# Shaping a nanobody against a MurT ligase domain-containing protein

The target is a MurT ligase domain-containing protein from Frisingicoccus sp., possibly just one domain of it.

Target sequence: MKNPLKNLFGKKEKISEQWPSEEKVDREVIGQWNIVTFYSMEKDPKRSEAVLKMIAEETEDCTVILMDYNQREQIQGSENVGFIYDAEYEYLCRSHIKQVITVGKRCYDYKMRCLLADVPEEQIDTAFQISDAAELVKLSEVKNICFVISPSTRFEVEQIRTKLTVRMKKGAVE

Starting nanobody, numbered sequentially along the chain: QVQLQESGGGLVQAGGSLRLSCAASGNIELFPIAGWYRQAPGKEREFVAAITSRGITVYADSVKGRFTISRDNAKNTVYLQMNSLKPEDTAVYYCASFLYQYWGQGTQVTVSS

Here is the predicted structure of the unmutated complex.
């Protein structure tokens, strides 16, 4: 476990990386865009739904990136994907939500759920590989880039955010 | 108490076709969403295709255009038509019910060159 800015209290830094017990939102301004991080929880459909409702109540045009699955889960006969189907993804059917990107090992499950919620297929982009996701973001069409994340996807999300930030800083110069 | 029963696997030459079937037994129905996953030796189980009761389908990029998922509502059965099979399609194929997390025991598909 290494936190580059947090583990220098001698050897015992106790700043907890505890996941928020409630829905939490962090905002970071980069150029003309906001990166908005919604702290969801894997296998928790009530929390996923609460996050989606918060996104539906935002006012700025946005891209929503769905990554609140369990990155460490092996897909096998005992796994439960109910959280994707038990939450109200119909909240994503709002005019300000210009794009939904489904990412990672559950990206096809998210895509199915969004289609069932009547999100227009042309608004859904899908990336199975983490490395492909940042390029899908339509930066010219939105102000907010909303990440929906879980504890186990934190580092994968950071990979996407880093690549996206490079694009944003180049766009901000112009 | 609910069991999903896969059938239709086997050995086939590259370029060939197979049709997999998945039927529920007991008192469960294939509910709004059912689909197929596969697992090759040494790899994680991966999504192949899914279909809803409304007929909406989704395919993994690796199988799109070659595989077709369908369902027979009267028989509560889901099918996977696999055409233009490649050696990389070799895997155990599992039928899954997404809402209740039921899985079949799997059917082996082996594609030889």
């Amino acid at each position: 476990m290494k936190n580059p800015l947090k583990n220098l209290f001698g050897k015992k830094e106790k700043i907890s990386e505890q996941w928020p017990s409630e829905e939490k939102v962090d905002r970071e301004v980069i150029g003309q865009w906001n990166i908005v991080t919604f702290y969801s929880m894997e296998k928790d459909p009530k929390r996923s739904e609460a996050v989606l409702k918060m996104i539906a109540e935002e006012t700025e045009d946005c891209t929503v990136i769905l990554m609140d699955y369990n990155q460490r889960e092996q897909i096998q006969g005992s796994e439960n994907v109910g959280f994707i189907y038990d939450a109200e993804y119909e909240y994503l059917c709002r005019s300000h939500i210009k794009q939904v990107i489904t990412v990672g090992k559950r990206c096809y499950d998210y895509k199915m759920r969004c289609l069932l919620a009547d999100v227009p297929e042309e608004q859904i982009d899908t990336a199975f590989q983490i490395s492909d996701a940042a390029e899908l973001v339509k930066l010219s069409e939105v102000k907010n880039i909303c990440f929906v994340i879980s504890p186990s996807t934190r580092f994968e999300v950071e990979q996407i955010r880093t690549k996206l930030t490079v694009r944003m800083k180049k766009g901000a110069v112009e | 108490q609910v069991q999903l029963q896969e059938s239709g696997g086997g050995l086939v030459q590259a370029g060939g076709s197979l049709r997999l079937s998945c039927a529920a037994s007991g008192n469960i129905e294939l509910f709004p969403i059912a689909g197929w996953y596969r697992q090759a030796p040494g790899k994680e189980r991966e999504f192949v295709a899914a279909i809803t009761s409304r007929g909406i389908t989704v395919y993994a990029d690796s199988v799109k255009g070659r595989f077709t998922i369908s369902r027979d509502n009267a028989k509560n059965t889901v099918y996977l038509q696999m055409n233009s099979l490649k050696p990389e399609d070799t895997a155990v194929y599992y039928c899954a019910s997404f809402l209740y997390q039921y899985w079949g025991q799997g059917t082996q598909v082996t594609v030889s060159s």

All structures and outcomes here come from computation rather than laboratory measurement.

## The CDR2 and CDR3 loops

Q: What does Y59→G + F98→L do to the starting nanobody?

A: Predicted binding is reduced. The swaps remove aromatic rings from CDR2 and CDR3, but neither design docks reliably, so contacts cannot explain the loss. The starting sequence remains the current lead.

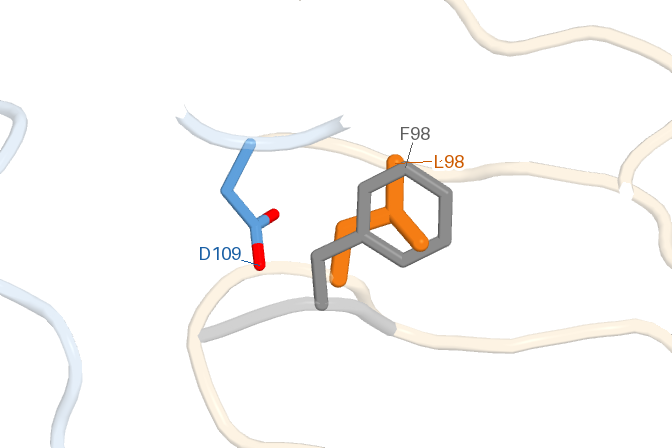
F98→L near target D109, with the old binder laid onto the new pose; the old side chain is gray, the new one orange and the target's residues blue. These views use one predicted model apiece and draw its polar contacts as dashes; the description keeps to bonds found in a majority of the models.

Q: How about I56→V + T57→K in CDR2?

A: Predicted binding is essentially unchanged. Trimming a hydrophobic side chain and adding a positive charge still leaves the pose uncertain, and neither swap is kept.

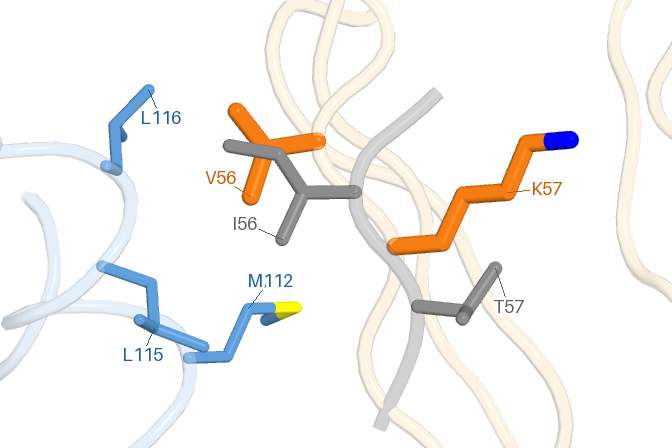
I56→V + T57→K with target M112, L115 and L116.

Q: What follows from L99→G in CDR3?

A: The modelled interface improves, and this becomes the current lead. The nanobody now adopts a credible pose, with G99 grazing target N80, V81, G82 and Y85. Removing leucine's greasy bulk may let the loop approach this stretch.

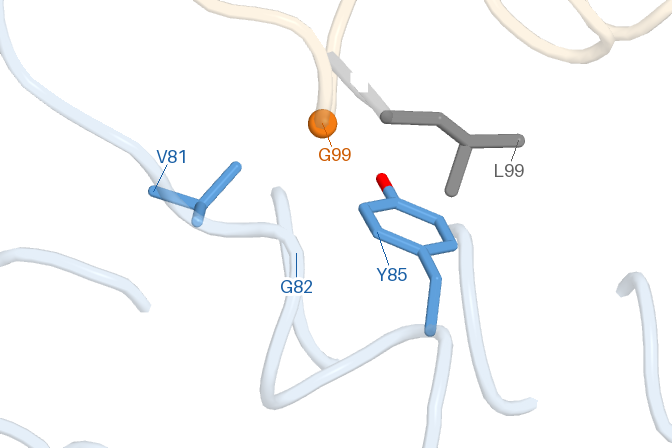
L99→G with target V81, G82 and Y85.

## CDR2 and the helix around target M112

Q: What is the effect of T52→S?

A: Predicted binding is greatly improved, and the swap is kept. T52 only brushes target L116, while S52 lightly meets both M112 and L116. Binder A50 stops packing against M112, but binder I56 settles onto M112 and L116, and binder D61 gains a hydrogen bond to target Y108. Losing a methyl group plausibly lets CDR2 sit better on the hydrophobic face of this helix.

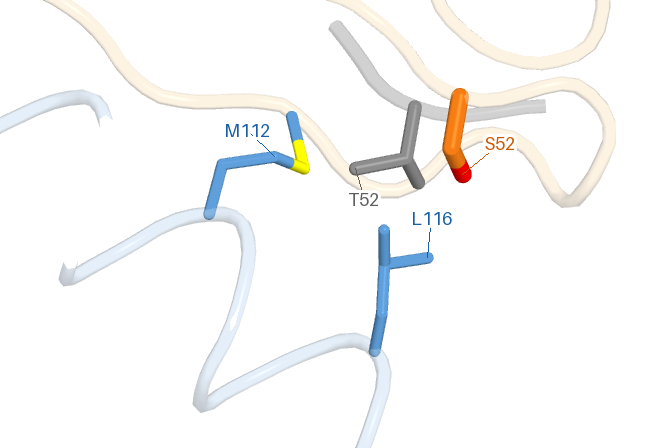
T52→S with target M112 and L116.

Q: How does V58→W fare?

A: The modelled interface deteriorates sharply, and valine stays. V58 nestles against target Y108, K111 and M112, whereas the tryptophan variant has no dependable pose. The large indole probably does not fit.

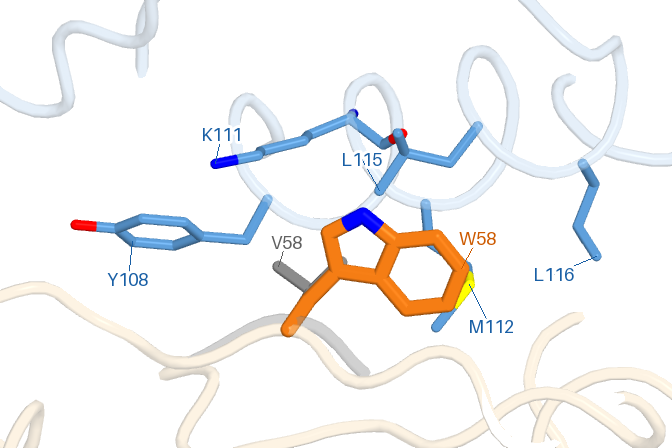
V58→W laid onto the earlier pose, with target Y108, K111 and M112.

Q: What happens with A50→Y?

A: Predicted binding holds about level, so the swap is left out. Alanine only skims target M112; tyrosine packs against M112 and D109 and hydrogen-bonds to the latter, while binder S52 closes onto M112. However, binder I33 loses its packing on target L116, binder Y37 its hydrogen bond to D109, and binder E44 its salt bridge with target K105. Gains and losses appear to cancel.

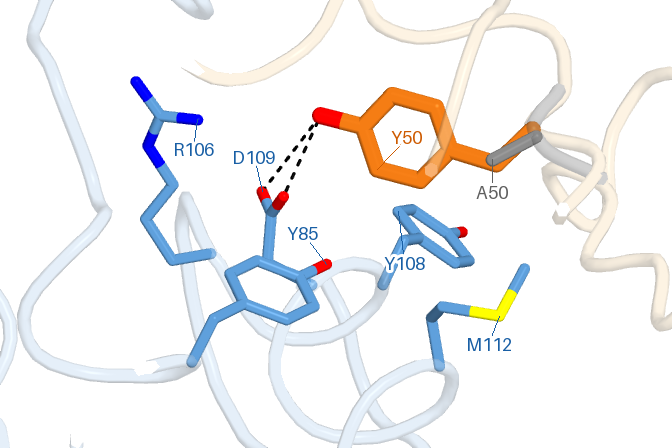
A50→Y with target Y85, D109 and M112.

Q: And R54→M?

A: Little change in affinity is expected, and arginine stays. R54 forms a salt bridge with target D118, while methionine finds no lasting partner. The bridge seems to add little, as often happens when water competes for the charges.

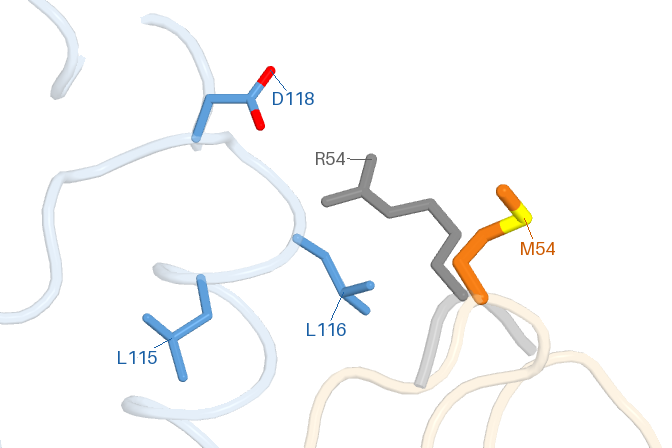
R54→M with target L115, L116 and D118.

Q: What comes of a round with S52→N + V58→I?

A: Predicted binding is greatly reduced, and both swaps are dropped. In the current lead, S52 lies by target M112 and L116, and V58 rests against Y108, K111 and M112; the variant cannot be placed reliably. Both side chains grow, which suggests crowding, but this round cannot separate their effects.

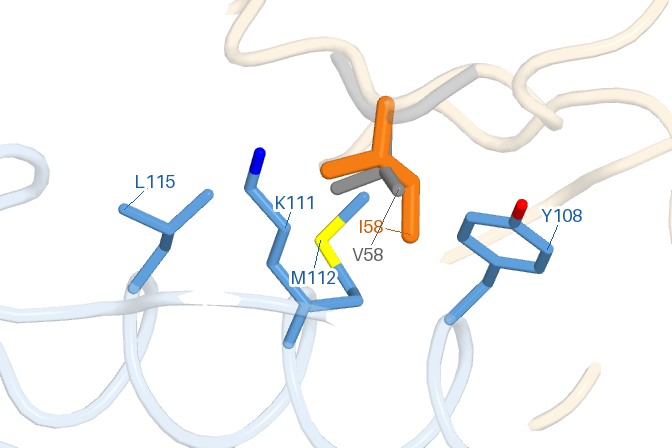
V58→I laid onto the earlier pose, with target Y108, K111, M112 and L115.

Q: What does T57→K do alone?

A: The modelled interface is about as good as before, and threonine stays. T57 grazes target M112 and L115, and lysine grazes only M112, which suggests a peripheral position. A new backbone hydrogen bond between binder R45 and target I75 brings no evident benefit.

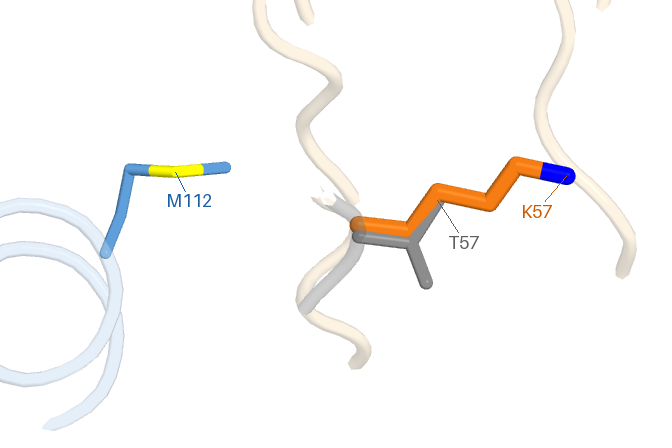
T57→K with target M112.

## CDR1 and the rim of the interface

Q: How does the design respond to I33→W in CDR1?

A: This swap is expected to reduce affinity greatly and is discarded. I33 packs against both target Y85 and L116. Tryptophan keeps the Y85 packing and adds a hydrogen bond there, but loses L116. Spanning the two residues apparently matters more than the extra bond.

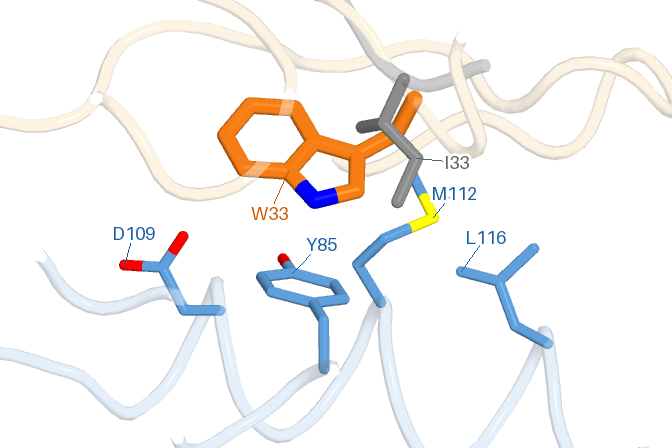
I33→W with target Y85, D109, M112 and L116.

Q: What about Y100→D in CDR3?

A: Predicted binding hardly moves, and tyrosine is retained. Y100 has only a glancing contact with target N80, and aspartate makes no consistent one. Binder W103 also stops packing against target G77. Position 100 seems to carry little of the interface.

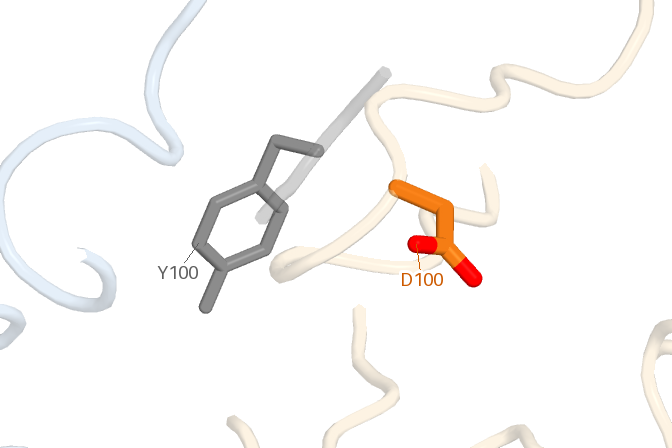
Y100→D, with the old binder laid onto the new pose and no target residue near enough to draw.

Q: Where does P32→N + S53→Y, in CDR1 and CDR2, take the design?

A: The modelled interface improves, and both swaps join the current lead. Neither position holds a stable target contact before or after, and the polar links from binder Y37, E44 and D61 to target D109, K105 and Y108 disappear. The contacts do not explain the gain. A change in loop shape is possible, but neither swap can be credited alone.

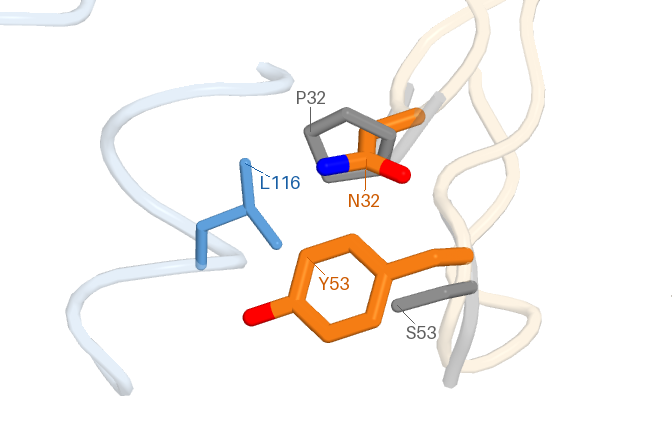
P32→N + S53→Y with target L116.

## CDR3 and CDR2 around target Y85 and L116

Q: What results from G99→D?

A: Predicted binding is roughly unchanged, so glycine stays. In the current lead, G99 hydrogen-bonds backbone to backbone with target V81 and G82. Aspartate trades this for packing against target Y85, while binder Y37 and E44 regain their links to target D109 and K105. Glycine is thus not the only workable residue here, perhaps because these contacts compensate.

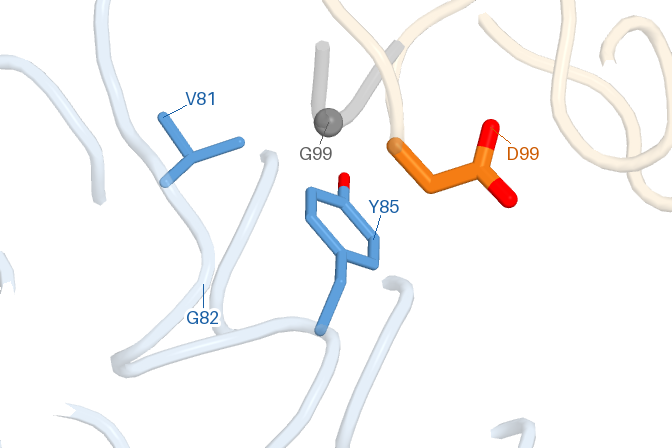
G99→D with target V81, G82 and Y85.

Q: How does S52→P + F98→L turn out?

A: The modelled interface deteriorates, and the pair is set aside. Proline adds target L116 to serine's packing against M112. Leucine packs against target Y85, where F98 only brushes Y85 and D109, and binder Y37, E44 and D61 recover their polar links. Yet binder I56 comes off M112 and L116, and binder R54 loses the hydrogen bond it now makes to the L116 backbone. The disturbed CDR2 may outweigh the gains, though either swap could be responsible.

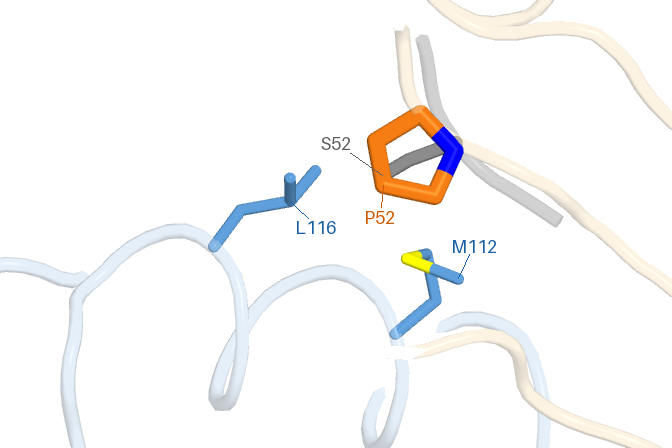
S52→P with target M112 and L116.

Q: What does a round with F98→W show?

A: Predicted binding is reduced, and phenylalanine remains. Its light contacts with target Y85 and D109 give way to no persistent contact, and binder R45 stops packing against target I75. The larger ring may shift the pose without finding a place of its own.

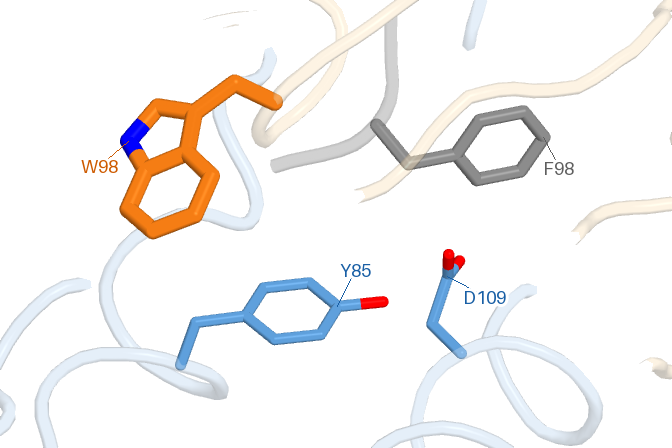
F98→W with target Y85 and D109.

Q: What is the outcome of S52→N + R54→V?

A: The pair is expected to reduce affinity greatly and is not adopted. Residue 52 shifts its packing from target M112 to L116, and valine loses arginine's hydrogen bond to the L116 backbone. Binder G99 also loses its bond to target V81, although binder E44 regains its bridge to target K105. Since R54→M made little difference earlier, asparagine is the likelier cause, but it is not tested alone.

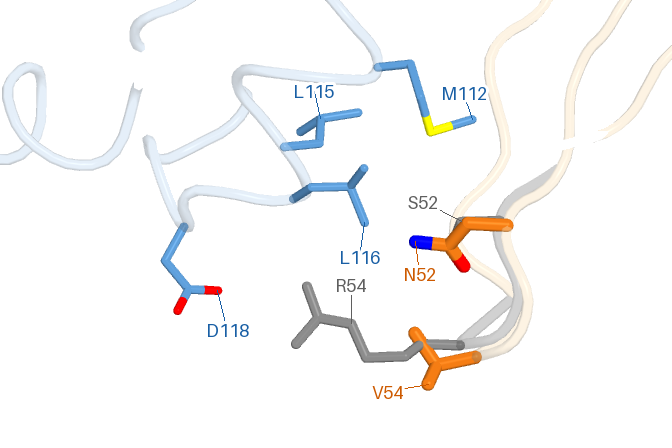
S52→N + R54→V with target M112, L115, L116 and D118.

Q: And S52→I?

A: The modelled interface deteriorates severely, so serine stays. S52 sits against target M112, while the isoleucine variant finds no reliable pose. Even beside a hydrophobic surface, a branched side chain seems too bulky here, consistent with the earlier gain from replacing threonine.

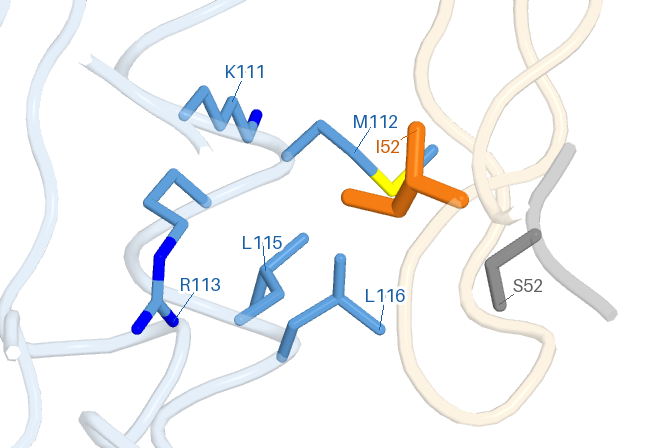
S52→I laid onto the earlier pose, with target M112, L115 and L116.

## The whole interface

The best design carries P32→N + T52→S + S53→Y + L99→G. Its predicted binding is greatly improved over the start, and its interface is modelled with confidence.

Final nanobody: QVQLQESGGGLVQAGGSLRLSCAASGNIELFNIAGWYRQAPGKEREFVAAISYRGITVYADSVKGRFTISRDNAKNTVYLQMNSLKPEDTAVYYCASFGYQYWGQGTQVTVSS

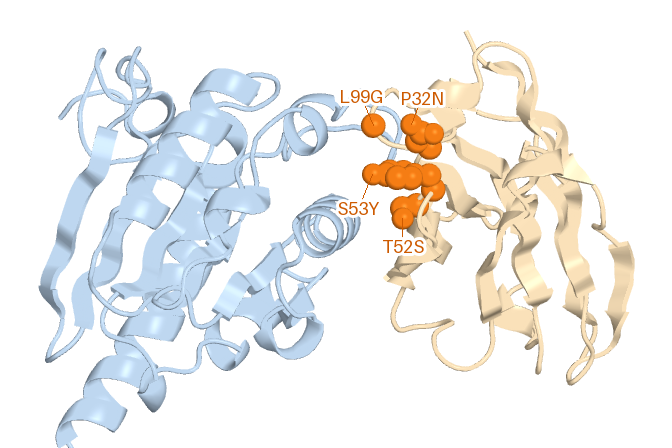
The final complex, with the target pale blue, the binder pale orange and the side chains that differ from the start as orange spheres.

The predictions favor compact hydrophobic side chains against the target helix bearing Y108, K111, M112, L115 and L116. Binder V58 and I56 cover this face, and I33 links it to target Y85. Binder position 52 does best with a small serine: every larger residue tried there, alone or in a pair, fares worse.

Along the target stretch from I75 to G82, the modelled interface relies heavily on backbone hydrogen bonds. Binder G99 pairs with target V81 and G82, binder Q101 bonds to G77, and binder F47 to Q76, while framework residues Y37, R45 and W103 add packing. In the binder, the predictions prefer glycine to leucine at 99, with aspartate also tolerated, and favor N32 with Y53 for reasons the contacts leave open.

They disfavor tryptophan at binder positions 33, 58 and 98, whereas 50, 54, 57 and 100 each tolerate the single swap tried. Extra hydrogen bonds and salt bridges bring no consistent predicted gain, so the models favor preserving the close fit against target M112 and L116.